Client: A lone methionine sits among the many charged side chains of this site on a bacterial four-helix bundle copper-binding protein. What does an antibody Fv need to bind there?

Target: MMNAKLQSCIQACSNCAIVCQTCAAACLGEDDVKMMARCIKLDMDCADICQLAANFMARDSEYAADICRLCAQICRACGEECKKHEADHCQRCAEACMACAEECERMAG

Starting Fv: VH: EVQLVQSGAEVKKPGESLKISCKGSGYSFDDGGIGWVRQMPGKGLEWMGMIFPGDGYTRYSPSFQGQVTISADKSITTAYLQWSSLKASDTAMYYCARRFYPASPKSRNPWGQGTLVTVSS VL: DIVMTQTPLSSPVTLGQPASISCRSSQSLVTVKGGNDLSWLQQRPGQPPRLLIYKASNRLSGVPDRFSGSGAGTDFTLKISRVEAEDVGVYYCMQTLQGPLTFGGGTKVEIK

Predicted complex (target, then binder):
């Protein structure tokens, strides 16, 4: 059984991982894909690290705090990049990344 | 045209429940977030929280966590702010707003017209 | 929570004269790419707020060029180069760097 704080962070990371994958795929459908290139790359990085962080927390890994610290950094970068784009999928992704980063910062101490 | 239209003014007594609404149009409701802002009489603005109706994700300011419920009904493109038991200190103007992070000068960042809630004994 | 402090609380001005509003944050609003997550809003009497400036200095379309934002880090300024009657209202800064989003206390601009 996980405590409420840990469960909240796992949910935020799991949601962020899915939202970032969705955003990356949606960005590939934009007319100007090159304009979206940095957003796509950060979405992919963010999705990967968020899934890893969720897995580590779920297993009560002794390295969960370290992964959350890196996850927070990547989520902050991804969120700021996504804020720069008008598309609704980017705006949703930015919010998920901000929320996940904040949860991970609390977990990392 | 992106618009947010809120429900009308409310006069309530302490202890009563209340649910006010914010209907969005002109954009994809599922992908857009709706936030709520309180303005107490003669005071500034306070961000209460937000919801993304597409997946139901909500986030609350710590000051409002447990004090209100934010929800949405995608089928009618409407977000809600809800109290189970009003207090006189809940007397305020409540705004809903879309997008707090403009991406470009052309960003559409509408606010609803506001819902005045008066709670008095 | 990031605390936003605005000064002055009230700025009475003569029509056609400049107004300057200051906003200070309790921590830096600088992003990883060097931008600043600070916005300015205007609330005219009896109206909802509207966004004027985002990322410290970028005007939204339809906002007159007499409004300008500047600053970085923790110190930001909104200037109105020549105040017009329609500029009467309360101005708020808002940080969007992290949740909860927070506002300054507001600065009332009014005509002498």
């Amino acid at each position: 059984m996980m405590n409420a704080k840990l469960q909240s962070c796992i949910q935020a990371c799991s949601n962020c991982a899915i939202v970032c994958q969705t955003c990356a795929a949606a960005c590939l459908g934009e007319d100007d894909v090159k304009m979206m290139a940095r957003c796509i790359k950060l979405d992919m990085d963010c999705a990967d690290i968020c899934q890893l962080a969720a897995n580590f927390m779920a297993r009560d890994s002794e390295y969960a705090a370290d992964i959350c610290r890196l996850c927070a950094q990547i989520c902050r970068a991804c969120g700021e990049e996504c804020k720069k784009h008008e598309a609704d999928h980017c705006q949703r992704c930015a919010e998920a990344c901000m929320a996940c980063a904040e949860e991970c910062e609390r977990m990392a101490g | 045209e992106v618009q947010l239209v809120q429900s009308g003014a409310e006069v309530k007594k302490p202890g009563e429940s209340l649910k006010i609404s914010c209907k969005g149009s002109g954009y994809s409701f599922d992908d857009g977030g709706i936030g709520w802002v309180r303005q107490m009489p003669g005071k500034g603005l306070e961000w209460m929280g937000m919801i993304f109706p597409g997946d139901g994700y909500t986030r609350y300011s710590p000051s409002f966590q447990g004090q209100v419920t934010i929800s949405a009904d995608k089928s009618i493109t409407t977000a809600y702010l809800q109290w189970s038991s009003l207090k006189a200190s809940d007397t305020a103007m409540y705004y809903c707003a879309r997008r707090f992070y403009p991406a470009s000068p052309k960003s559409r960042n509408p606010w609803g017209q506001g819902t005045l809630v008066t709670v008095s004994s | 929570d990031i605390v936003m402090t605005q000064t002055p609380l009230s700025s009475p001005v003569t029509l056609g004269q400049p107004a300057s509003i200051s906003c200070r944050s309790s921590q830096s609003l600088v992003t990883v790419k060097g931008g600043n997550d600070l916005s300015w809003l205007q609330q005219r009497p009896g109206q909802p707020p509207r966004l004027l400036i985002y990322k410290a200095s970028n005007r939204l379309s339809g906002v007159p060029d007499r409004f300008s934002g500047s600053g970085a880090g923790t110190d930001f300024t909104l200037k109105i180069s020549r105040v017009e009657a329609e500029d009467v209202g309360v101005y708020y800064c808002m940080q969007t760097l992290q949740g909860p989003l927070t506002f300054g206390g507001g600065t009332k601009v009014e005509i002498k």

Consultant: That is target M98, numbering sequentially along each chain, with no antibody scheme. Every structure and binding effect I describe comes from a prediction model, with no laboratory measurement behind it. Each variant is compared with the working design, the best so far, which is initially your starting Fv.

Client: Heavy-chain Y57, in CDR-H2, rests against target R92. Is Y57→E an upgrade?

Consultant: No, a large predicted downgrade, with no reliable binding pose. Glutamate might seem a natural partner for arginine, but it removes the aromatic surface and puts negative charge near target E95. Either could be responsible.

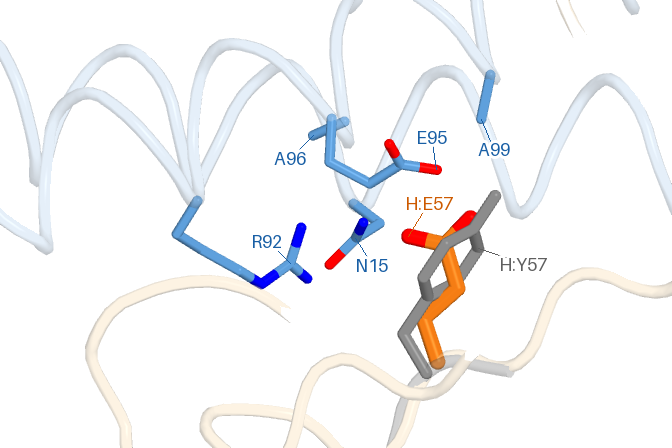
Heavy-chain Y57→E is overlaid on the earlier pose near target R92 and E95, with the old side chain gray, the new one orange and target residues blue. In every panel, a dashed line is a polar contact in that particular model; some don't hold up in repeat predictions, and the text doesn't count them.

Client: In CDR-H3, heavy-chain R99 forms salt bridges with target E86 and D88, while heavy-chain A103 lies along the target's K84 to E86 stretch. Where does a variant with R99→S and A103→L stand?

Consultant: Far behind the working design in the predictions, and it cannot be placed with confidence. Serine cannot replace those salt bridges, and leucine may crowd the target loop, but this pair does not separate the effects.

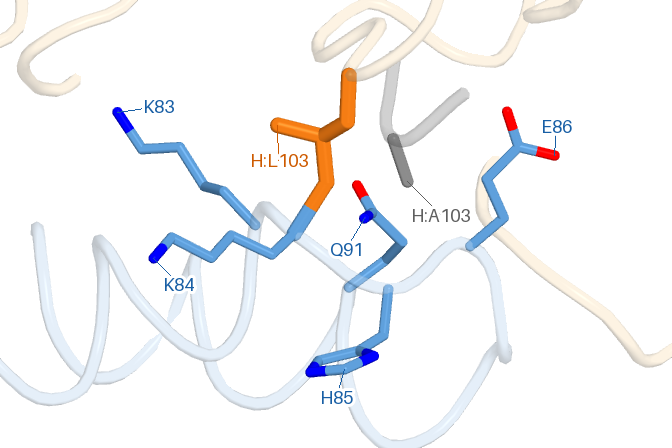
Heavy-chain A103→L is shown beside target K84, H85 and E86.

Client: Heavy-chain R99 also hydrogen-bonds to the backbone of target E86 and touches Q91. Suppose I say R99→I alone would impair recognition. True?

Consultant: True, predicted recognition is severely impaired, and no dependable complex emerges. The acidic patch at target E86 and D88 probably needs arginine's reach, charge and hydrogen-bond donors, all missing from isoleucine's side chain.

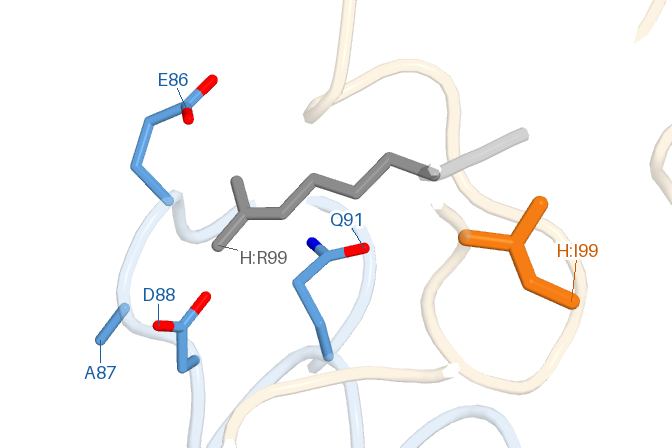
Heavy-chain R99→I is overlaid on the earlier pose near target E86, D88 and Q91.

Client: Heavy-chain M50, in CDR-H2, sits against target E95. Explain briefly how M50→E changes binding.

Consultant: It sharply erodes predicted binding, leaving the pose uncertain. A neutral contact becomes an acid facing another acid, so repulsion is a likely cause.

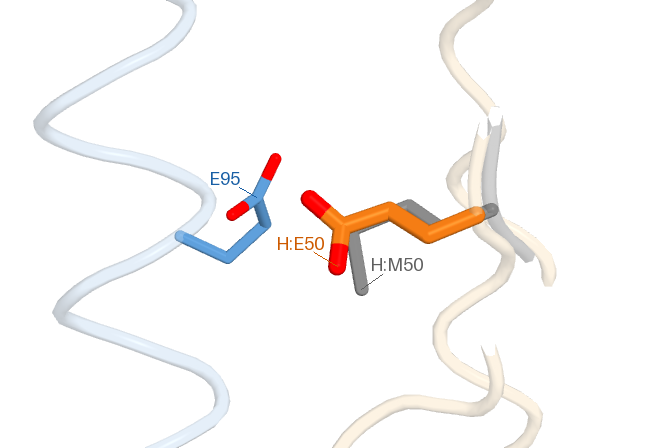
Heavy-chain M50→E is overlaid on the earlier pose beside target E95.

Client: Heavy-chain Y101, in CDR-H3, touches target K83 and M98 and hydrogen-bonds to E95. Light-chain K33, in CDR-L1, lies near the target's similarly charged R38 and K84. True or false: combining Y101→R with K33→Q makes binding less tight.

Consultant: True, it is expected to bind far less tightly, and the model settles on no convincing arrangement. Replacing a ring with a positive charge beside target K83 could be costly, though neither mutation can be blamed individually.

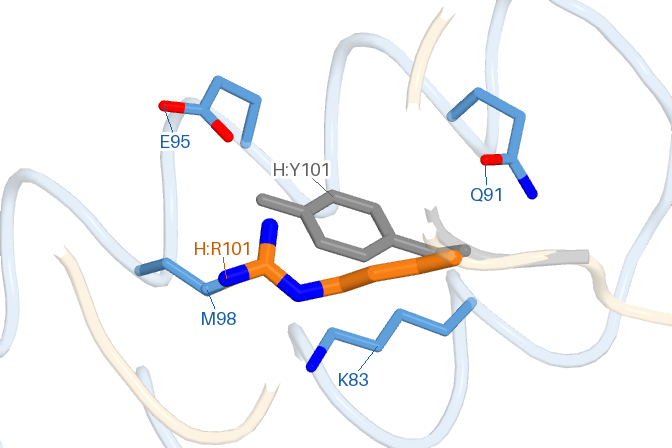
Heavy-chain Y101→R is overlaid on the earlier pose among target K83, E95 and M98.

Client: Another variant pairs heavy-chain Y101→F, removing the hydroxyl from that ring, with heavy-chain F29→S in CDR-H1, where phenylalanine makes no consistent target contact. Is that an upgrade?

Consultant: Yes, a predicted upgrade, and both mutations enter the working design. Heavy-chain S29 hydrogen-bonds to target D88. Heavy-chain F101 nestles against target K83, A94 and M98, with a backbone hydrogen bond to Q91, while heavy-chain Y57 now hydrogen-bonds to target E95. The gain could come from the new polar contact, the seating of the ring, or both.

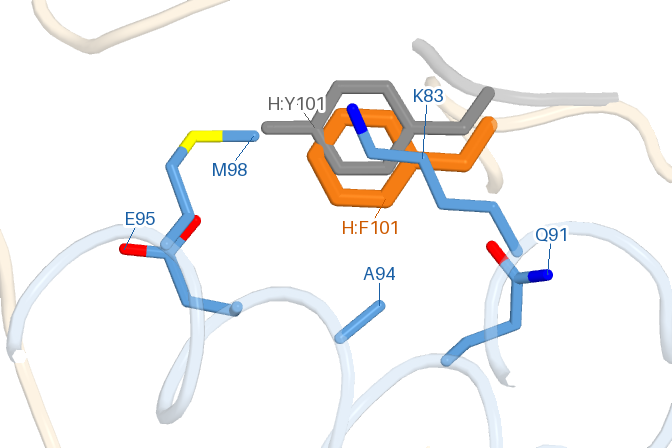
Heavy-chain Y101→F is shown with target K83, Q91, A94 and M98.

Client: Heavy-chain R59, in CDR-H2, forms salt bridges with target E95 and E102 and leans on A99. Where does R59→K stand against the working design?

Consultant: Behind it in predicted binding. Lysine only grazes target E95. Charge alone seems insufficient here, as arginine's longer side chain and broad tip can better span the glutamates.

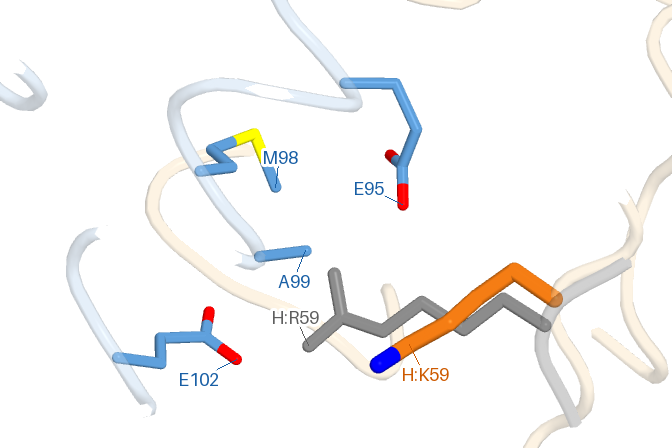
Heavy-chain R59→K is shown with target E95, A99 and E102.

Client: Light-chain G99, in CDR-L3, hydrogen-bonds through its backbone to target E102. The claim is that G99→I would impair recognition. True?

Consultant: True, and heavily so in the model, which finds no trustworthy pose. A bulky, branched side chain may not fit, or the loop may need a backbone shape that glycine adopts more easily.

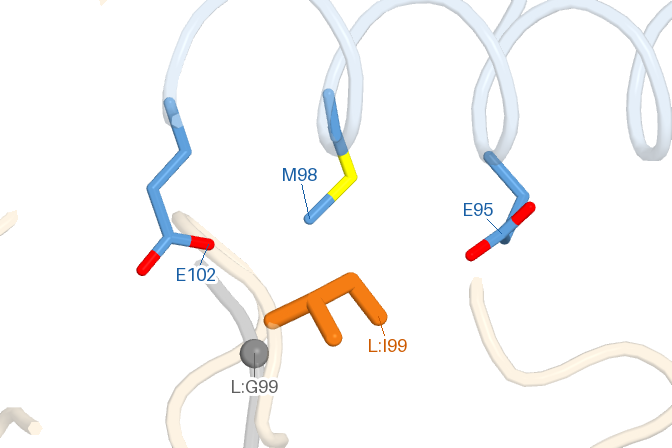
Light-chain G99→I is shown near target E95, M98 and E102.

Client: Heavy-chain D55, in CDR-H2, forms a salt bridge with target R92. Light-chain T96, in CDR-L3, makes a backbone hydrogen bond to target K83. What do D55→W and T96→R together do to binding?

Consultant: They greatly erode it, by prediction, and the docking is unresolved. Tryptophan forfeits the salt bridge, while arginine adds bulk and charge to a loop contacting a target lysine. Either might account for the loss.

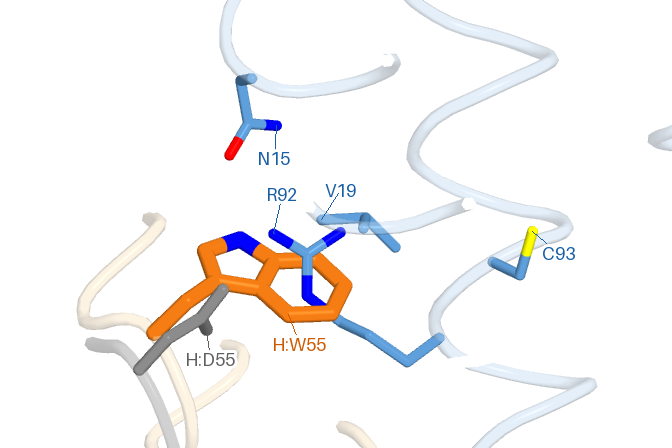
Heavy-chain D55→W is overlaid on the earlier pose near target N15, V19 and R92.

Client: Take the smaller changes light-chain T96→S and G99→A, at the positions whose backbones bond to target K83 and E102. True or false: this variant binds less tightly.

Consultant: True, computed binding is far weaker, again without a credible pose. Serine removes a methyl group and alanine adds one, which suggests a loop sensitive to shape. Poor tolerance of alanine would fit the G99→I result, but serine may contribute too.

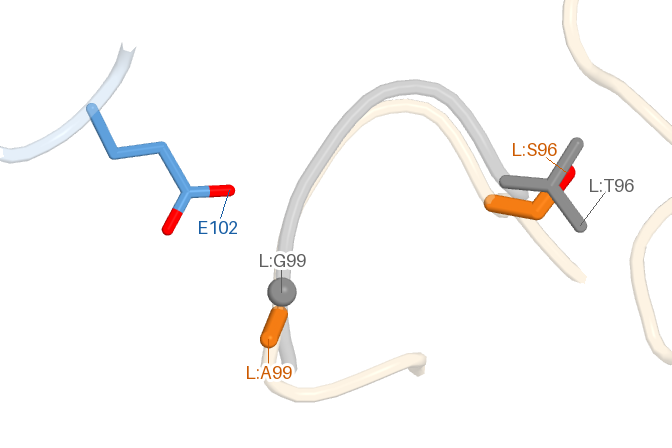
Light-chain G99→A and T96→S are shown with target E102.

Client: Heavy-chain F101 contacts target K83, A94 and M98, and its backbone bonds to Q91. Is F101→L an upgrade?

Consultant: No, a predicted downgrade. Leucine keeps only the contact with target K83. Being hydrophobic is apparently not enough, and the broad ring probably helps reach across to target A94 and M98.

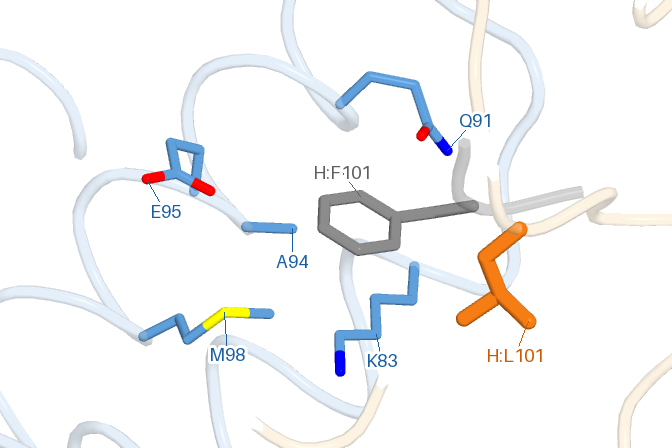
Heavy-chain F101→L is shown among target K83, A94 and M98.

Client: Return to light-chain T96 and its backbone bond to target K83. Where does T96→R alone stand?

Consultant: Far behind the working design in modelled binding, with no well-defined complex. This mutation is damaging by itself, so the cost of heavy-chain D55→W remains unknown. Threonine's compact, branched side chain may support the loop's shape, which would also fit the variant containing serine.

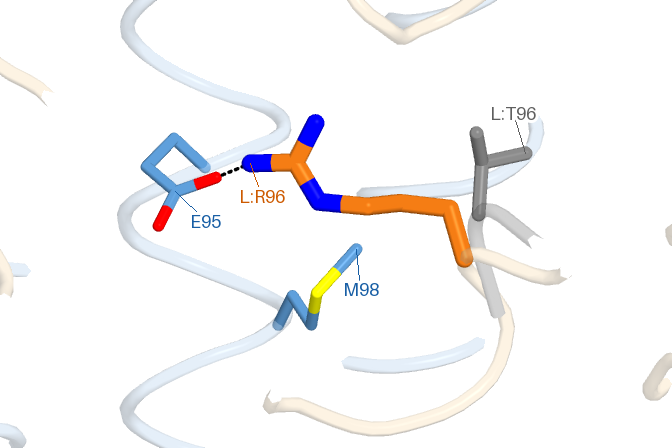
Light-chain T96→R is shown with target E95 and M98.

Client: In the working design, light-chain K33 sits near target R38 and touches E80, to which its backbone hydrogen-bonds. Suppose I say K33→D would impair recognition. True?

Consultant: Not true; predicted recognition improves greatly, and the mutation joins the working design. Light-chain D33 forms a salt bridge with target K84. Hydrogen bonds from light-chain T31 and V32 to target E80 disappear, and light-chain D37 comes close to that same acid. Turning repulsion into attraction probably outweighs those costs.

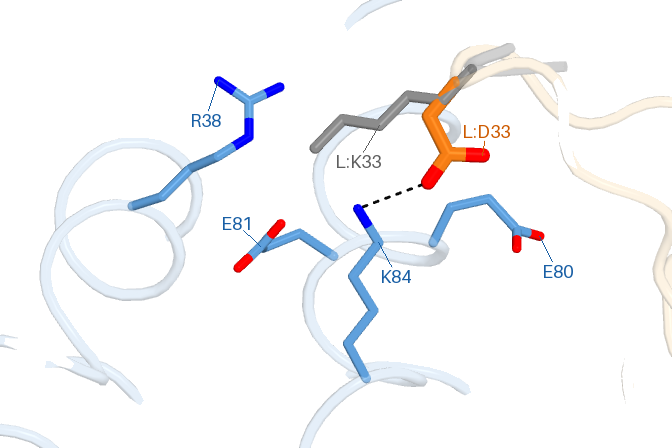
Light-chain K33→D is shown with target R38, E80 and K84.

Client: Light-chain L97, in CDR-L3, makes a backbone hydrogen bond to target R76. Briefly, how does L97→K change binding?

Consultant: It erodes predicted binding. The backbone bond survives, and light-chain D33 now lies near the like-charged target E80. Lysine may be unwelcome beside target R76 and K83, but the contacts do not clearly explain the loss.

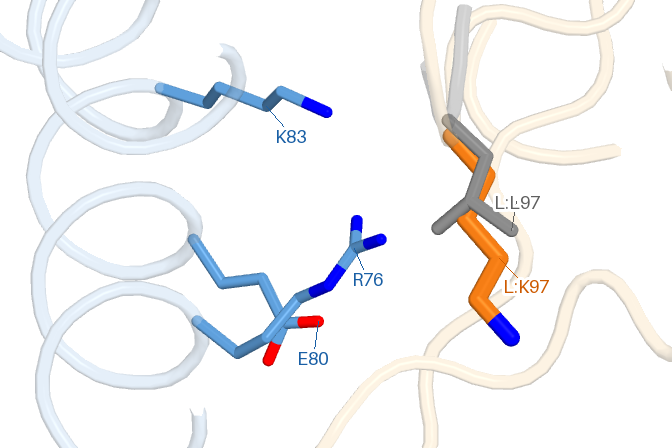
Light-chain L97→K is shown near target R76, E80 and K83.

Client: Heavy-chain A103 lies against target K84, H85 and E86, and light-chain V32, in CDR-L1, against target R76, A77 and E80. True or false: A103→S with V32→I binds less tightly.

Consultant: True, it is predicted to bind less tightly. Serine makes hydrogen bonds to target E86 and the backbone of K84, but loses the H85 contact, and heavy-chain S104 loses its backbone bond to target E86. Isoleucine no longer touches target R76. The new bonds may not repay a poorer fit, although each mutation's share is unclear.

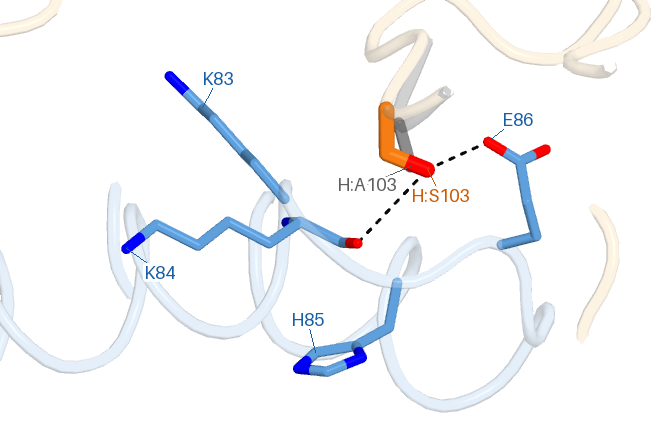
Heavy-chain A103→S is shown beside target K84, H85 and E86.

Client: Light-chain L101, in CDR-L3, has no lasting contact with the target. Is L101→F an upgrade?

Consultant: Yes, a computed upgrade, and it is kept. Light-chain F101 reaches target M98, which heavy-chain F101 also touches. The larger ring probably fills space beside the methionine, whose flexible, sulfur-containing side chain suits aromatic neighbours.

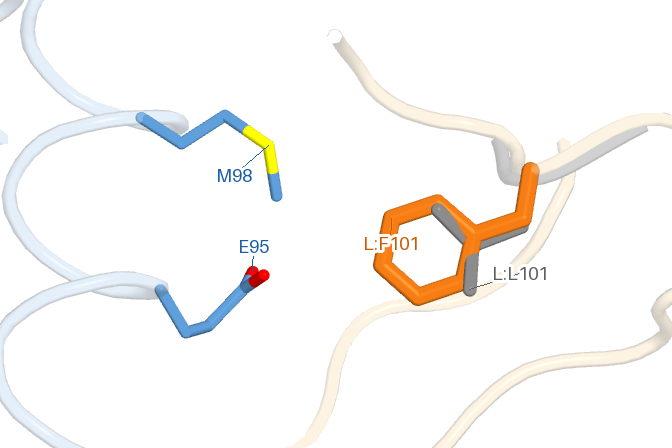
Light-chain L101→F is shown with target E95 and M98.

Client: Which design ranks highest overall?

Consultant: The one carrying heavy-chain F29→S and Y101→F with light-chain K33→D and L101→F. It is predicted to bind far better than the starting Fv, with a confidently modelled interface.

Its sequence: VH: EVQLVQSGAEVKKPGESLKISCKGSGYSSDDGGIGWVRQMPGKGLEWMGMIFPGDGYTRYSPSFQGQVTISADKSITTAYLQWSSLKASDTAMYYCARRFFPASPKSRNPWGQGTLVTVSS VL: DIVMTQTPLSSPVTLGQPASISCRSSQSLVTVDGGNDLSWLQQRPGQPPRLLIYKASNRLSGVPDRFSGSGAGTDFTLKISRVEAEDVGVYYCMQTLQGPFTFGGGTKVEIK

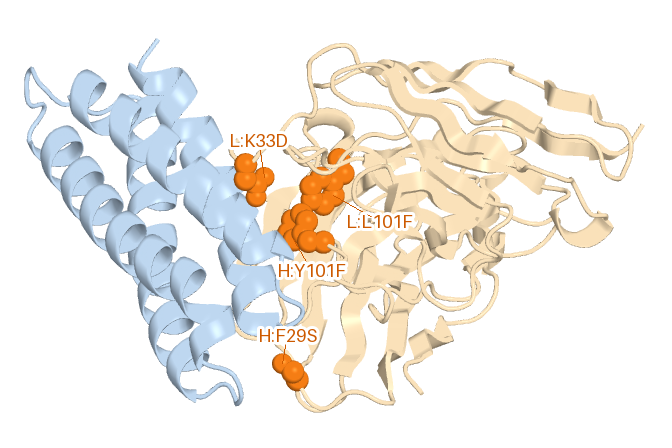
The whole final complex shows the target in pale blue and the binder in pale orange, with side chains that differ from the start as orange spheres.

Client: So what does this target want from a binder?

Consultant: The predictions favor aromatic rings around target M98, supplied by phenylalanine at position 101 of both chains, with matched charges around them. That means arginine at heavy-chain 99 for target E86 and D88, arginine at heavy-chain 59 for target E95 and E102, and aspartate at light-chain 33 for target K84. Heavy-chain Y57 and M50 provide uncharged surfaces against target E95. The best model also pairs heavy-chain S29 with target D88 and heavy-chain D55 with target R92, though no variant isolates either.

They also favor keeping light-chain T96, L97 and G99, whose backbones meet the target, and more tentatively the small heavy-chain A103. They argue against acids at heavy-chain 50 and 57, positive side chains at light-chain 96 and 97, and bulk at light-chain 99. Even lysine at heavy-chain 59 or leucine at heavy-chain 101 lowers predicted binding, so preserve reach and shape as well as charge or hydrophobicity.